Side-chain swaps in a minibinder against a DUF600 family protein

A methionine marks the centre of the site examined here, where a β-strand runs alongside an acidic N-terminal helix in a DUF600 family protein from Microbacteriaceae. The binder was a 69-residue miniprotein. All structures and effects on binding described below were computed by prediction, and none was measured.

Target sequence: MDQEQVLAELIESWVSLALEYSDGAPDLTRIFVYAASERDRTYANVFFEQDGSVIYASELRGVDADPDRTVAVQRFLLKDLKAAETRLRELGAPVPTQYRVAYDTVIRQLDMQLSHEPMYANHPAKIMEEGAEDWLDGRLRKIFGDDDAPAPNGN

Starting binder sequence: RLKIIIKFPDRLLVILPAASPDEEATEEDLSEAKEIAKQNGFGGVPESNITIRKAEVKGKFFNVFIYRR

A model of the two together, with the target as the first chain:
Amino acid sequence: MDQEQVLAELIESWVSLALEYSDGAPDLTRIFVYAASERDRTYANVFFEQDGSVIYASELRGVDADPDRTVAVQRFLLKDLKAAETRLRELGAPVPTQYRVAYDTVIRQLDMQLSHEPMYANHPAKIMEEGAEDWLDGRLRKIFGDDDAPAPNGN
Amino acid sequence: RLKIIIKFPDRLLVILPAASPDEEATEEDLSEAKEIAKQNGFGGVPESNITIRKAEVKGKFFNVFIYRR
Repeated sequence: MDQEQVLAELIESWVSLALEYSDGAPDLTRIFVYAASERDRTYANVFFEQDGSVIYASELRGVDADPDRTVAVQRFLLKDLKAAETRLRELGAPVPTQYRVAYDTVIRQLDMQLSHEPMYANHPAKIMEEGAEDWLDGRLRKIFGDDDAPAPNGN
Repeated sequence: RLKIIIKFPDRLLVILPAASPDEEATEEDLSEAKEIAKQNGFGGVPESNITIRKAEVKGKFFNVFIYRR
């Protein structure tokens, strides 16, 4: 198995998980998965475009958005990430520091943009959780990047 | 049908479904991959820098078009 196949399996697994969670949601046009991995820290989360607004999984209409389900989704995203990164290291392949995944549910197109530059581990003021808000700036409500916003539930 | 696009700093992967592991990429798939590559800033990649590989993900077959800068 080469690195391209490892990454294709990862994003296919991530999007499948998001589709399962969002089954039944009306007016769902996009799914976003953001992941970051630097040194000994990892983060992954999923976001949805519903009715033209990009929202967190807990805000998705038309599904059971019970906290146990949203926490489980995030936990499985991280499990898949860690397994994929282990395989990349075994292959001697470079491990990305950021994964920006977008799935267009209308045209059924899955896009992943990778970065290998350190971004947050050495940053004096930012944390990995802000990475999705930075990526989706102007569309996703800022929780981690807004000092006045209440902290969300854990990863 | 599902389309998967993976963008690295130095290359683009366009992954399109294939009916079987032995099926060559169709003219339609070649044209679609070329258009996707153009849309993602890889429209000027010479043919010598384009490769096509086969992949299987969870029992489904794909052609992987690799555009290298």

In the starting model, the binder's first strand paired with the target strand, with Lys3, Ile5 and Lys7 making backbone hydrogen bonds to target Arg108, Leu110, Met112 and Leu114. Binder Leu2, Ile4, Ile6 and Phe8 covered the hydrophobic surface around target Met112, while the second and third strands faced the helix. Each variant was compared with the template, meaning the best design up to that point. Swaps always refer to binder positions.

The double swap L2Y/L13R came out far behind the starting design in the prediction. Binder Leu2 had rested on target Leu110, and Leu13, in the second strand, on target Glu4. The variant could not be placed reliably on the target. An arginine near a glutamate might seem favourable, but opposite charges help only if the side chain fits, and either swap could have caused the loss.

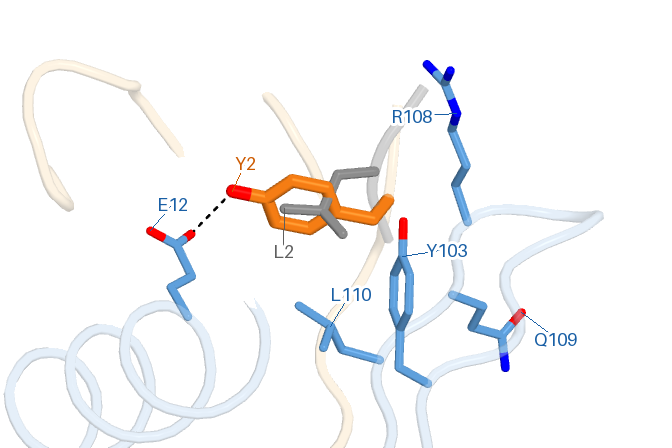
The L2Y swap, with the old side chain in gray, the new one in orange, and target Glu12, Tyr103, Arg108, Gln109 and Leu110 in blue. In every panel, a dashed line is a polar contact in that particular model; some don't hold up in repeat predictions, and the text doesn't count them.

I6E left predicted affinity about the same, and the template was kept. Binder Ile6 had sat among target Leu7, Ala8, Ile11, Met112 and Leu114. With glutamate there, the binder took a different pose, in which the new side chain lay against target Leu114 and hydrogen-bonded to His116. Burying a charge is costly, so the result probably reflected an alternative docking arrangement more than any tolerance for acid in the hydrophobic patch.

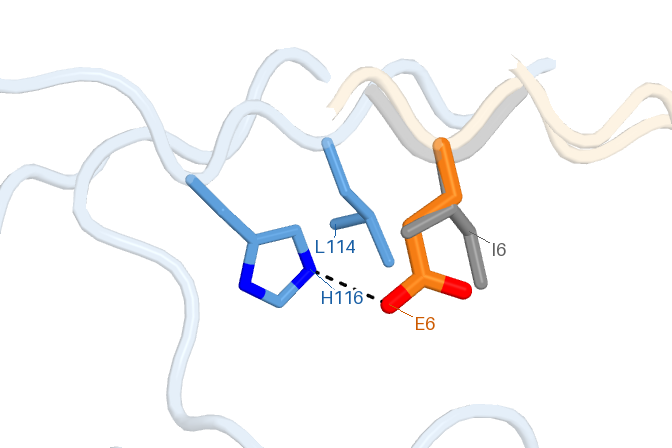
I6E with target Leu114 and His116, the old binder overlaid on the new pose.

F8Y/L13I came out level with the template and was not retained. In the loop after the first strand, binder Phe8 had touched target Leu7 and Leu114. Tyrosine kept Leu114, gave up Leu7, and reached His116 and Gln3, the latter through a hydrogen bond. Binder Ile13 met target Glu4 as leucine had. Elsewhere, binder Lys7 gained contact with target Asp111 and binder Ile6 lost target Ile11, so the changes may have offset one another.

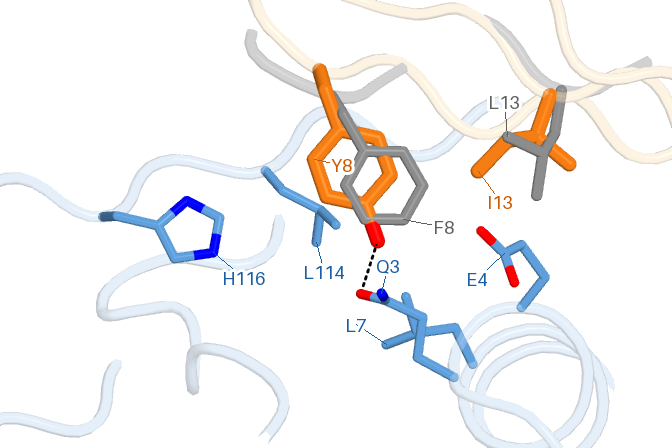
F8Y/L13I beside target Gln3, Glu4, Leu7, Leu114 and His116.

L2W produced neither a predicted gain nor a loss. The tryptophan gave up the leucine's contact with target Leu110 and only grazed Arg108, and the salt bridge from binder Lys58 to target Glu12 disappeared. The larger ring apparently found little to cover at this end of the strand, and Leu2 stayed.

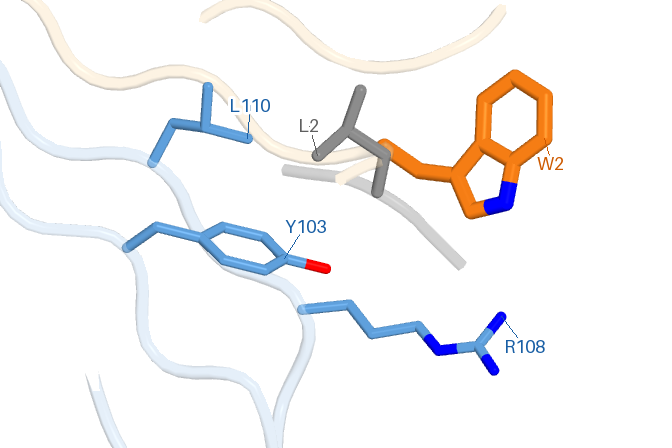
L2W near target Tyr103, Arg108 and Leu110.

With K7F, predicted affinity decreased. Binder Lys7 had bonded to target Met112 and Leu114 through its backbone, which phenylalanine could in principle also do, yet no dependable pose emerged. The contacts did not explain this, although a wholly nonpolar ring may be a poor neighbour for target Asp111 and Gln113.

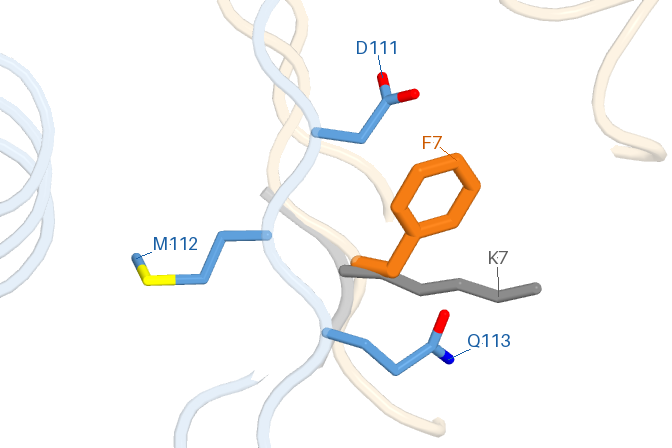
K7F alongside target Asp111, Met112 and Gln113.

R1K was about equal to the template by the score and was not carried forward. Both arginine and lysine at the binder's N-terminus only brushed target Ile107 and Arg108. The swap preserved the charge at a position that seemed to contribute little to the interface.

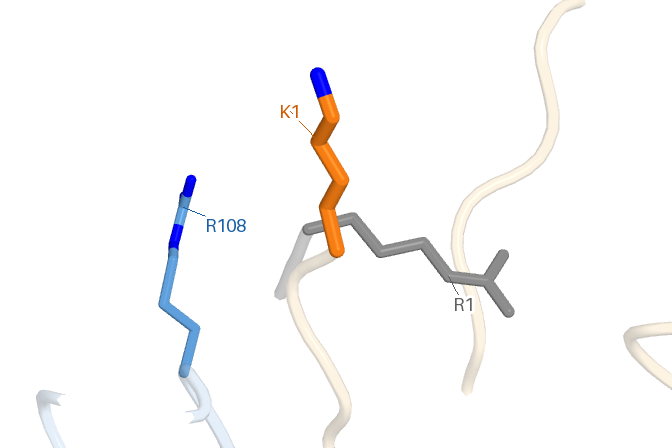
R1K next to target Arg108.

I5Y was inferior by the score. Binder Ile5 had lain against target Gln109 and Asp111 while its backbone bonded to Leu110 and Met112, in the middle of the strand pairing. The variant's placement was uncertain, so the cause could only be inferred: a large ring may have been hard to accommodate across the paired strands.

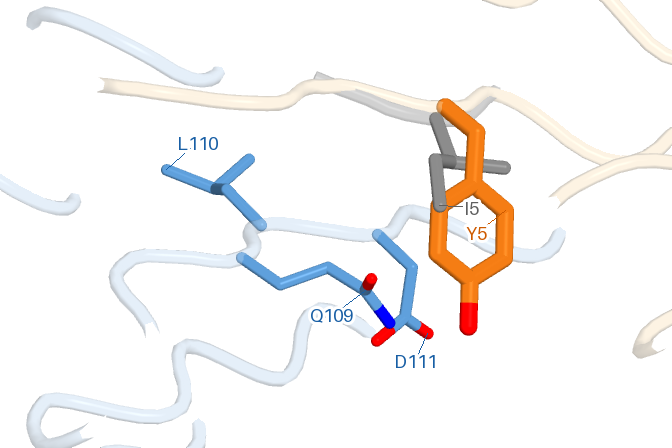
I5Y opposite target Gln109, Leu110 and Asp111.

K3H/R53V brought a large predicted loss. Binder Lys3 had paired with the backbone of target Arg108 and Leu110 and touched Gln109, while binder Arg53, in the third strand, had formed salt bridges with target Asp2 and Glu4. No trustworthy complex was obtained. Valine cannot replace those ionic interactions, which offered a plausible explanation, but its effect could not be separated from that of the histidine.

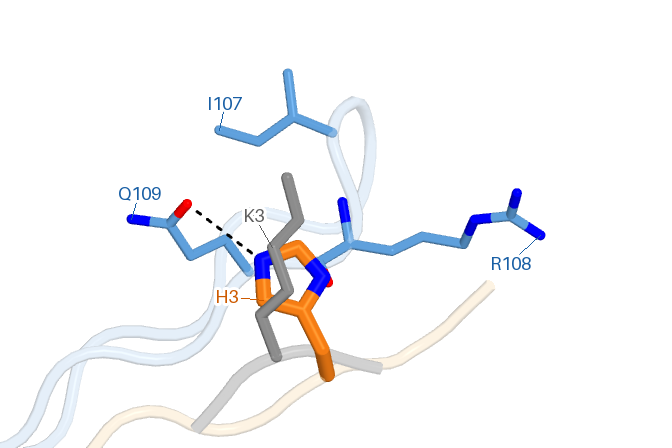
K3H with target Ile107, Arg108 and Gln109.

Predicted affinity decreased sharply with I6Y. The isoleucine had fitted between target Leu7, Ala8 and Ile11 on the helix and Met112 and Leu114 on the strand, whereas the tyrosine variant had no well-defined binding mode. A long, rigid ring with a polar tip probably crowded this space, and unlike the glutamate variant, this one found no convincing alternative pose.

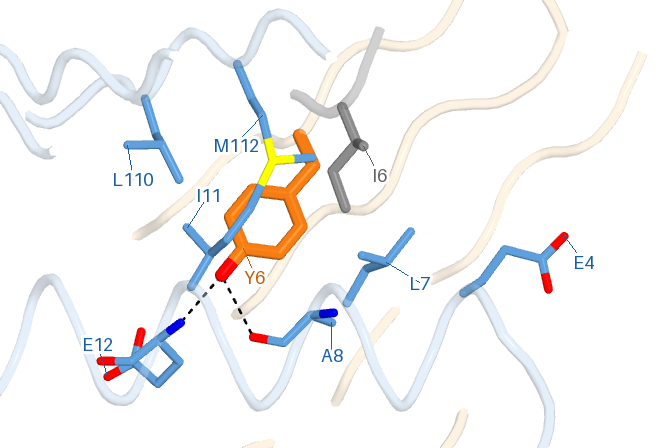
I6Y among target Glu4, Leu7, Ala8, Ile11, Glu12, Leu110 and Met112.

P9E came out far ahead in the prediction and became the template. Binder Pro9, in the loop after the first strand, had made only glancing contact with target Leu114 and His116. Glutamate lay against target Ser115 and His116 and hydrogen-bonded to both the backbone and the side chain of the histidine. These bonds likely secured the end of the strand pairing, using acceptor atoms that a proline side chain lacks. The predicted gain came even though binder Lys3 lost contact with target Gln109 and binder Arg11 lost its salt bridge to target Glu4.

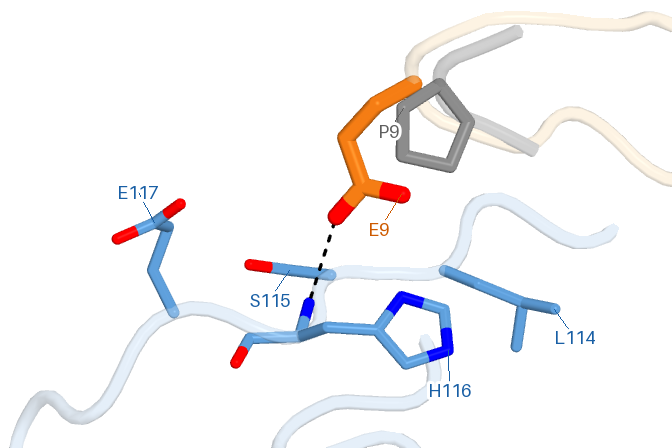
P9E beside target Leu114, Ser115, His116 and Glu117.

With R11K, predicted affinity increased, and the swap joined P9E in the template. Binder Arg11, in the second strand, had been hydrogen-bonded to target Gln3. Lysine kept that bond and added a salt bridge to Glu4, perhaps because its smaller charged group fitted more readily at the start of the helix. Binder Arg53 also gained a salt bridge to target Asp2 relative to the template, and binder Val64 came against target Glu4.

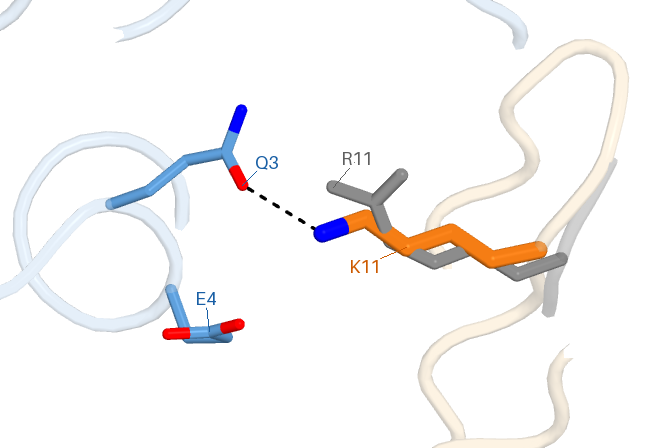
R11K facing target Gln3 and Glu4.

L2H/F8W came out behind in the prediction. Binder His2 kept the contact with target Leu110, added Tyr103 and Arg108, and hydrogen-bonded to Glu12. At the other end of the strand, binder Trp8 retained target Gln3, Leu7 and Leu114 but lost His116, and binder Glu9 lost its hydrogen bonds to that histidine. Disturbing this loop may have cost more than the new contacts returned, although neither swap was examined alone.

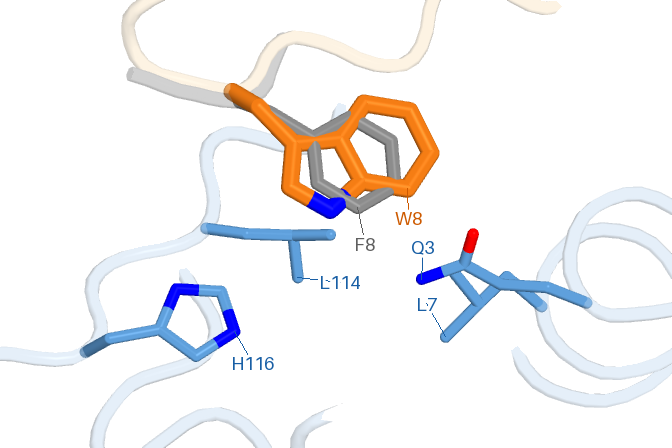
F8W with target Gln3, Leu7, Leu114 and His116.

I5N/K7Y made no appreciable difference to predicted affinity, and the template stood. Both new residues preserved the backbone pairing and hydrogen-bonded to target Asp111. Binder Asn5 gave up the isoleucine's packing against target Gln109 and Asp111, while binder Tyr7 lay over target Asp111 and Gln113. The hydroxyl might explain why tyrosine fared differently from phenylalanine at position 7, but the accompanying swap and the newer template clouded that comparison.

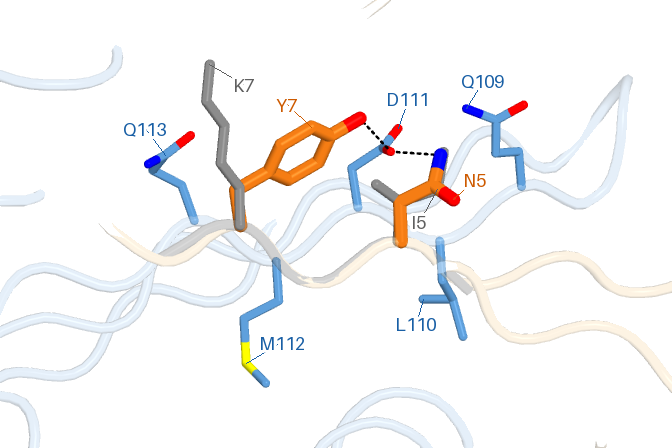
I5N/K7Y across from target Gln109, Leu110, Asp111, Met112 and Gln113.

I15F/R53K was superior by the score, and both swaps entered the template. Binder Ile15, in the second strand, had scarcely reached target Ala8, whereas phenylalanine packed against both Ala8 and Glu4. Binder Lys53 maintained the arginine's salt bridges to target Asp2 and Glu4 and also lay against Glu4. In addition, binder Ile6 gained contact with target Ala8 and binder Lys60 paired with target Glu12, while binder Val64 left target Glu4. The ring plausibly filled room left by the small alanine, but the predicted gain belonged to the pair.

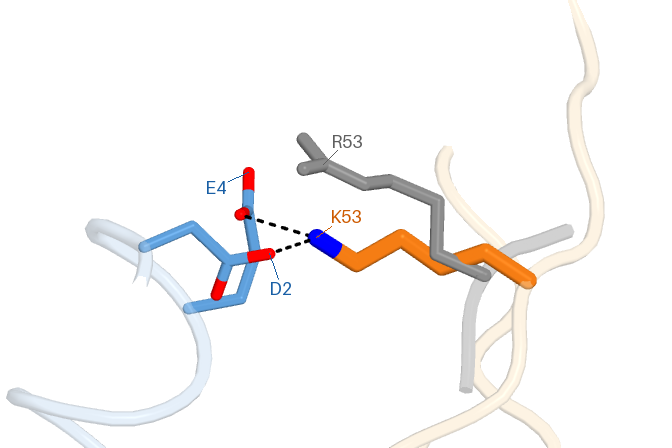
R53K with target Asp2 and Glu4.

L13H was far inferior by the score. The histidine kept the leucine's packing against target Glu4 and even added a hydrogen bond to it. However, binder Ile6 lost target Ile11 and Leu114, and binder Phe8 lost target His116, although binder Ile4 gained target Ala8. The polar ring seemed to have shifted the binder's seating, gaining a local bond at the expense of central packing.

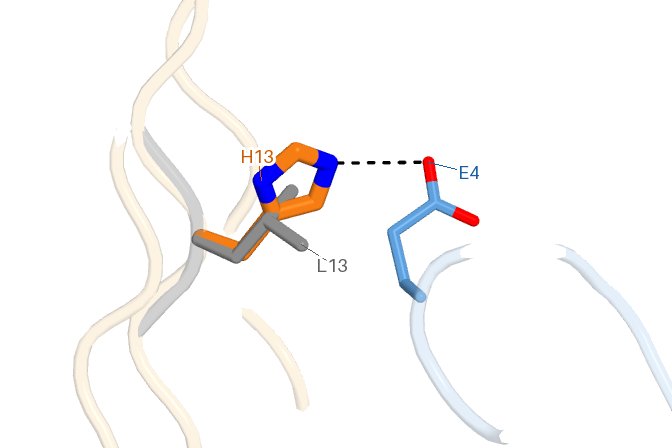
L13H and target Glu4, with the old binder superimposed on the new pose.

A large predicted loss followed I5F/I6W. The two isoleucines had formed the middle of the binder's first strand, with Ile5 facing target Gln109 and Asp111 and Ile6 facing the patch around target Met112. The variant could not be docked with any certainty. Crowding would agree with the earlier tyrosine swaps at both positions, though the share of each ring was unknown.

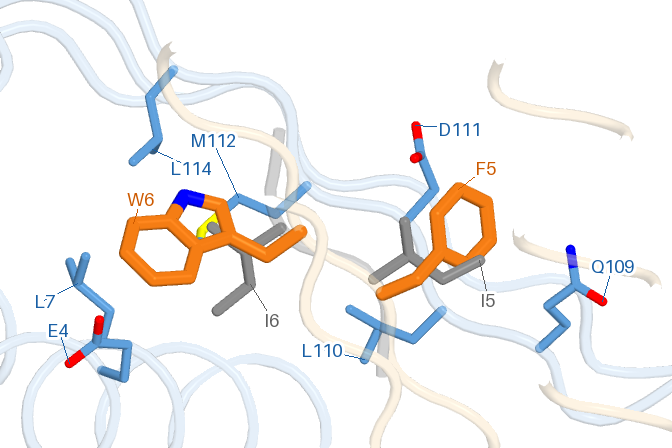
I5F/I6W amid target Glu4, Leu7, Gln109, Leu110, Asp111, Met112 and Leu114.

I6Y/K7M fell far behind the template in the prediction. Binder Tyr6 touched target Glu4, Leu7 and Met112 but no longer Ala8, Ile11 or Leu114, and binder Met7 kept its backbone bond to target Met112 while losing that to Leu114. Further along, binder Phe8 lost target Gln3 and Leu7, and binder Glu9 lost its bond to the backbone of target His116. This suggested that the end of the strand had been prised away. Tyrosine was the likelier cause given its earlier result alone, but methionine may have contributed.

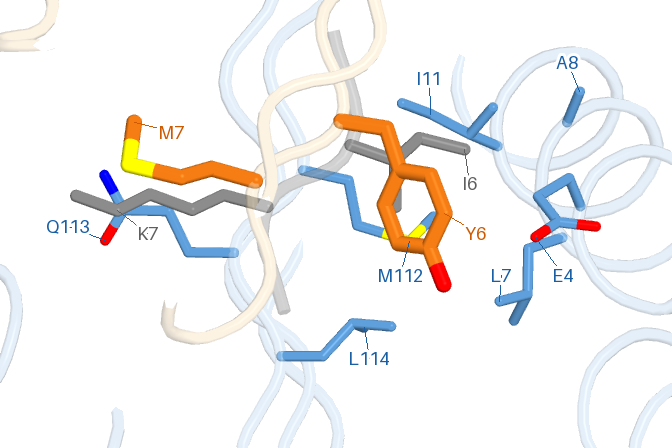
I6Y/K7M with target Glu4, Leu7, Ala8, Ile11, Met112, Gln113 and Leu114.

Predicted affinity was essentially unchanged by K7R, and lysine was kept. Arginine preserved the backbone bonds to target Met112 and Leu114, formed a salt bridge with Asp111 and lay against Gln113, while binder Ile5 lost its contact with target Asp111. A surface salt bridge competes with water, and this one may merely have replaced an existing interaction.

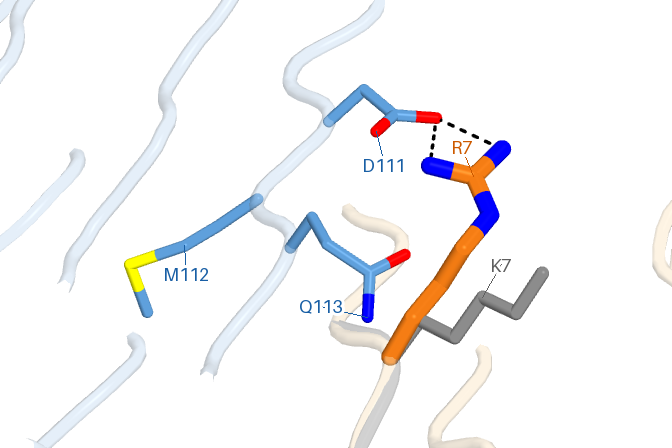
K7R near target Asp111, Met112 and Gln113.

The best design overall carried P9E/R11K/I15F/R53K. It came out far ahead of the starting design in the prediction, and its interface was modelled with confidence.

Final binder sequence: RLKIIIKFEDKLLVFLPAASPDEEATEEDLSEAKEIAKQNGFGGVPESNITIKKAEVKGKFFNVFIYRR

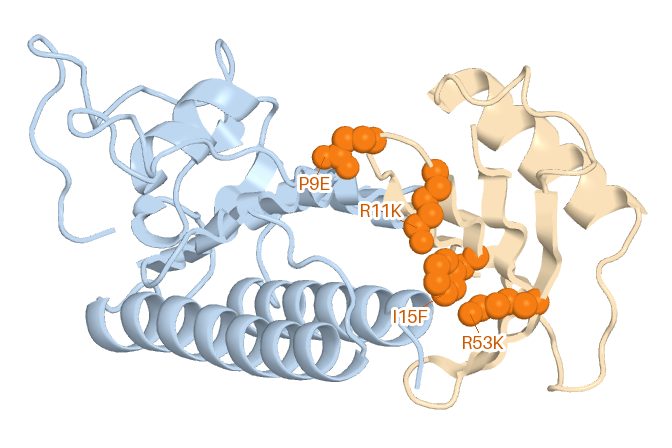
The whole final complex, with the target in pale blue, the binder in pale orange and the side chains that differ from the start as orange spheres.

Taken together, the predictions favoured a binder whose residues 3, 5 and 7 paired through the backbone with the target strand from Arg108 to Leu114. On the hydrophobic side, the favoured arrangement placed binder Ile4, a compact aliphatic residue at position 6 and Phe8 against the surface between the target's strand and helix. On the other side, polar groups able to meet target Asp111 were tolerated at positions 5 and 7 without a predicted gain. The largest predicted gain came from a glutamate at binder position 9 that hydrogen-bonded to target His116.

Along the helix, the predictions favoured lysines at binder positions 11, 53 and 60 opposite the acidic target residues Asp2, Glu4 and Glu12, together with nonpolar side chains at position 13 (leucine or isoleucine) and position 15 (phenylalanine). They disfavoured aromatic rings at binder positions 5 and 6, phenylalanine at 7 and histidine at 13. New hydrogen bonds did not make up for a predicted loosening of the packing around binder Ile6 or of the bonds to target His116.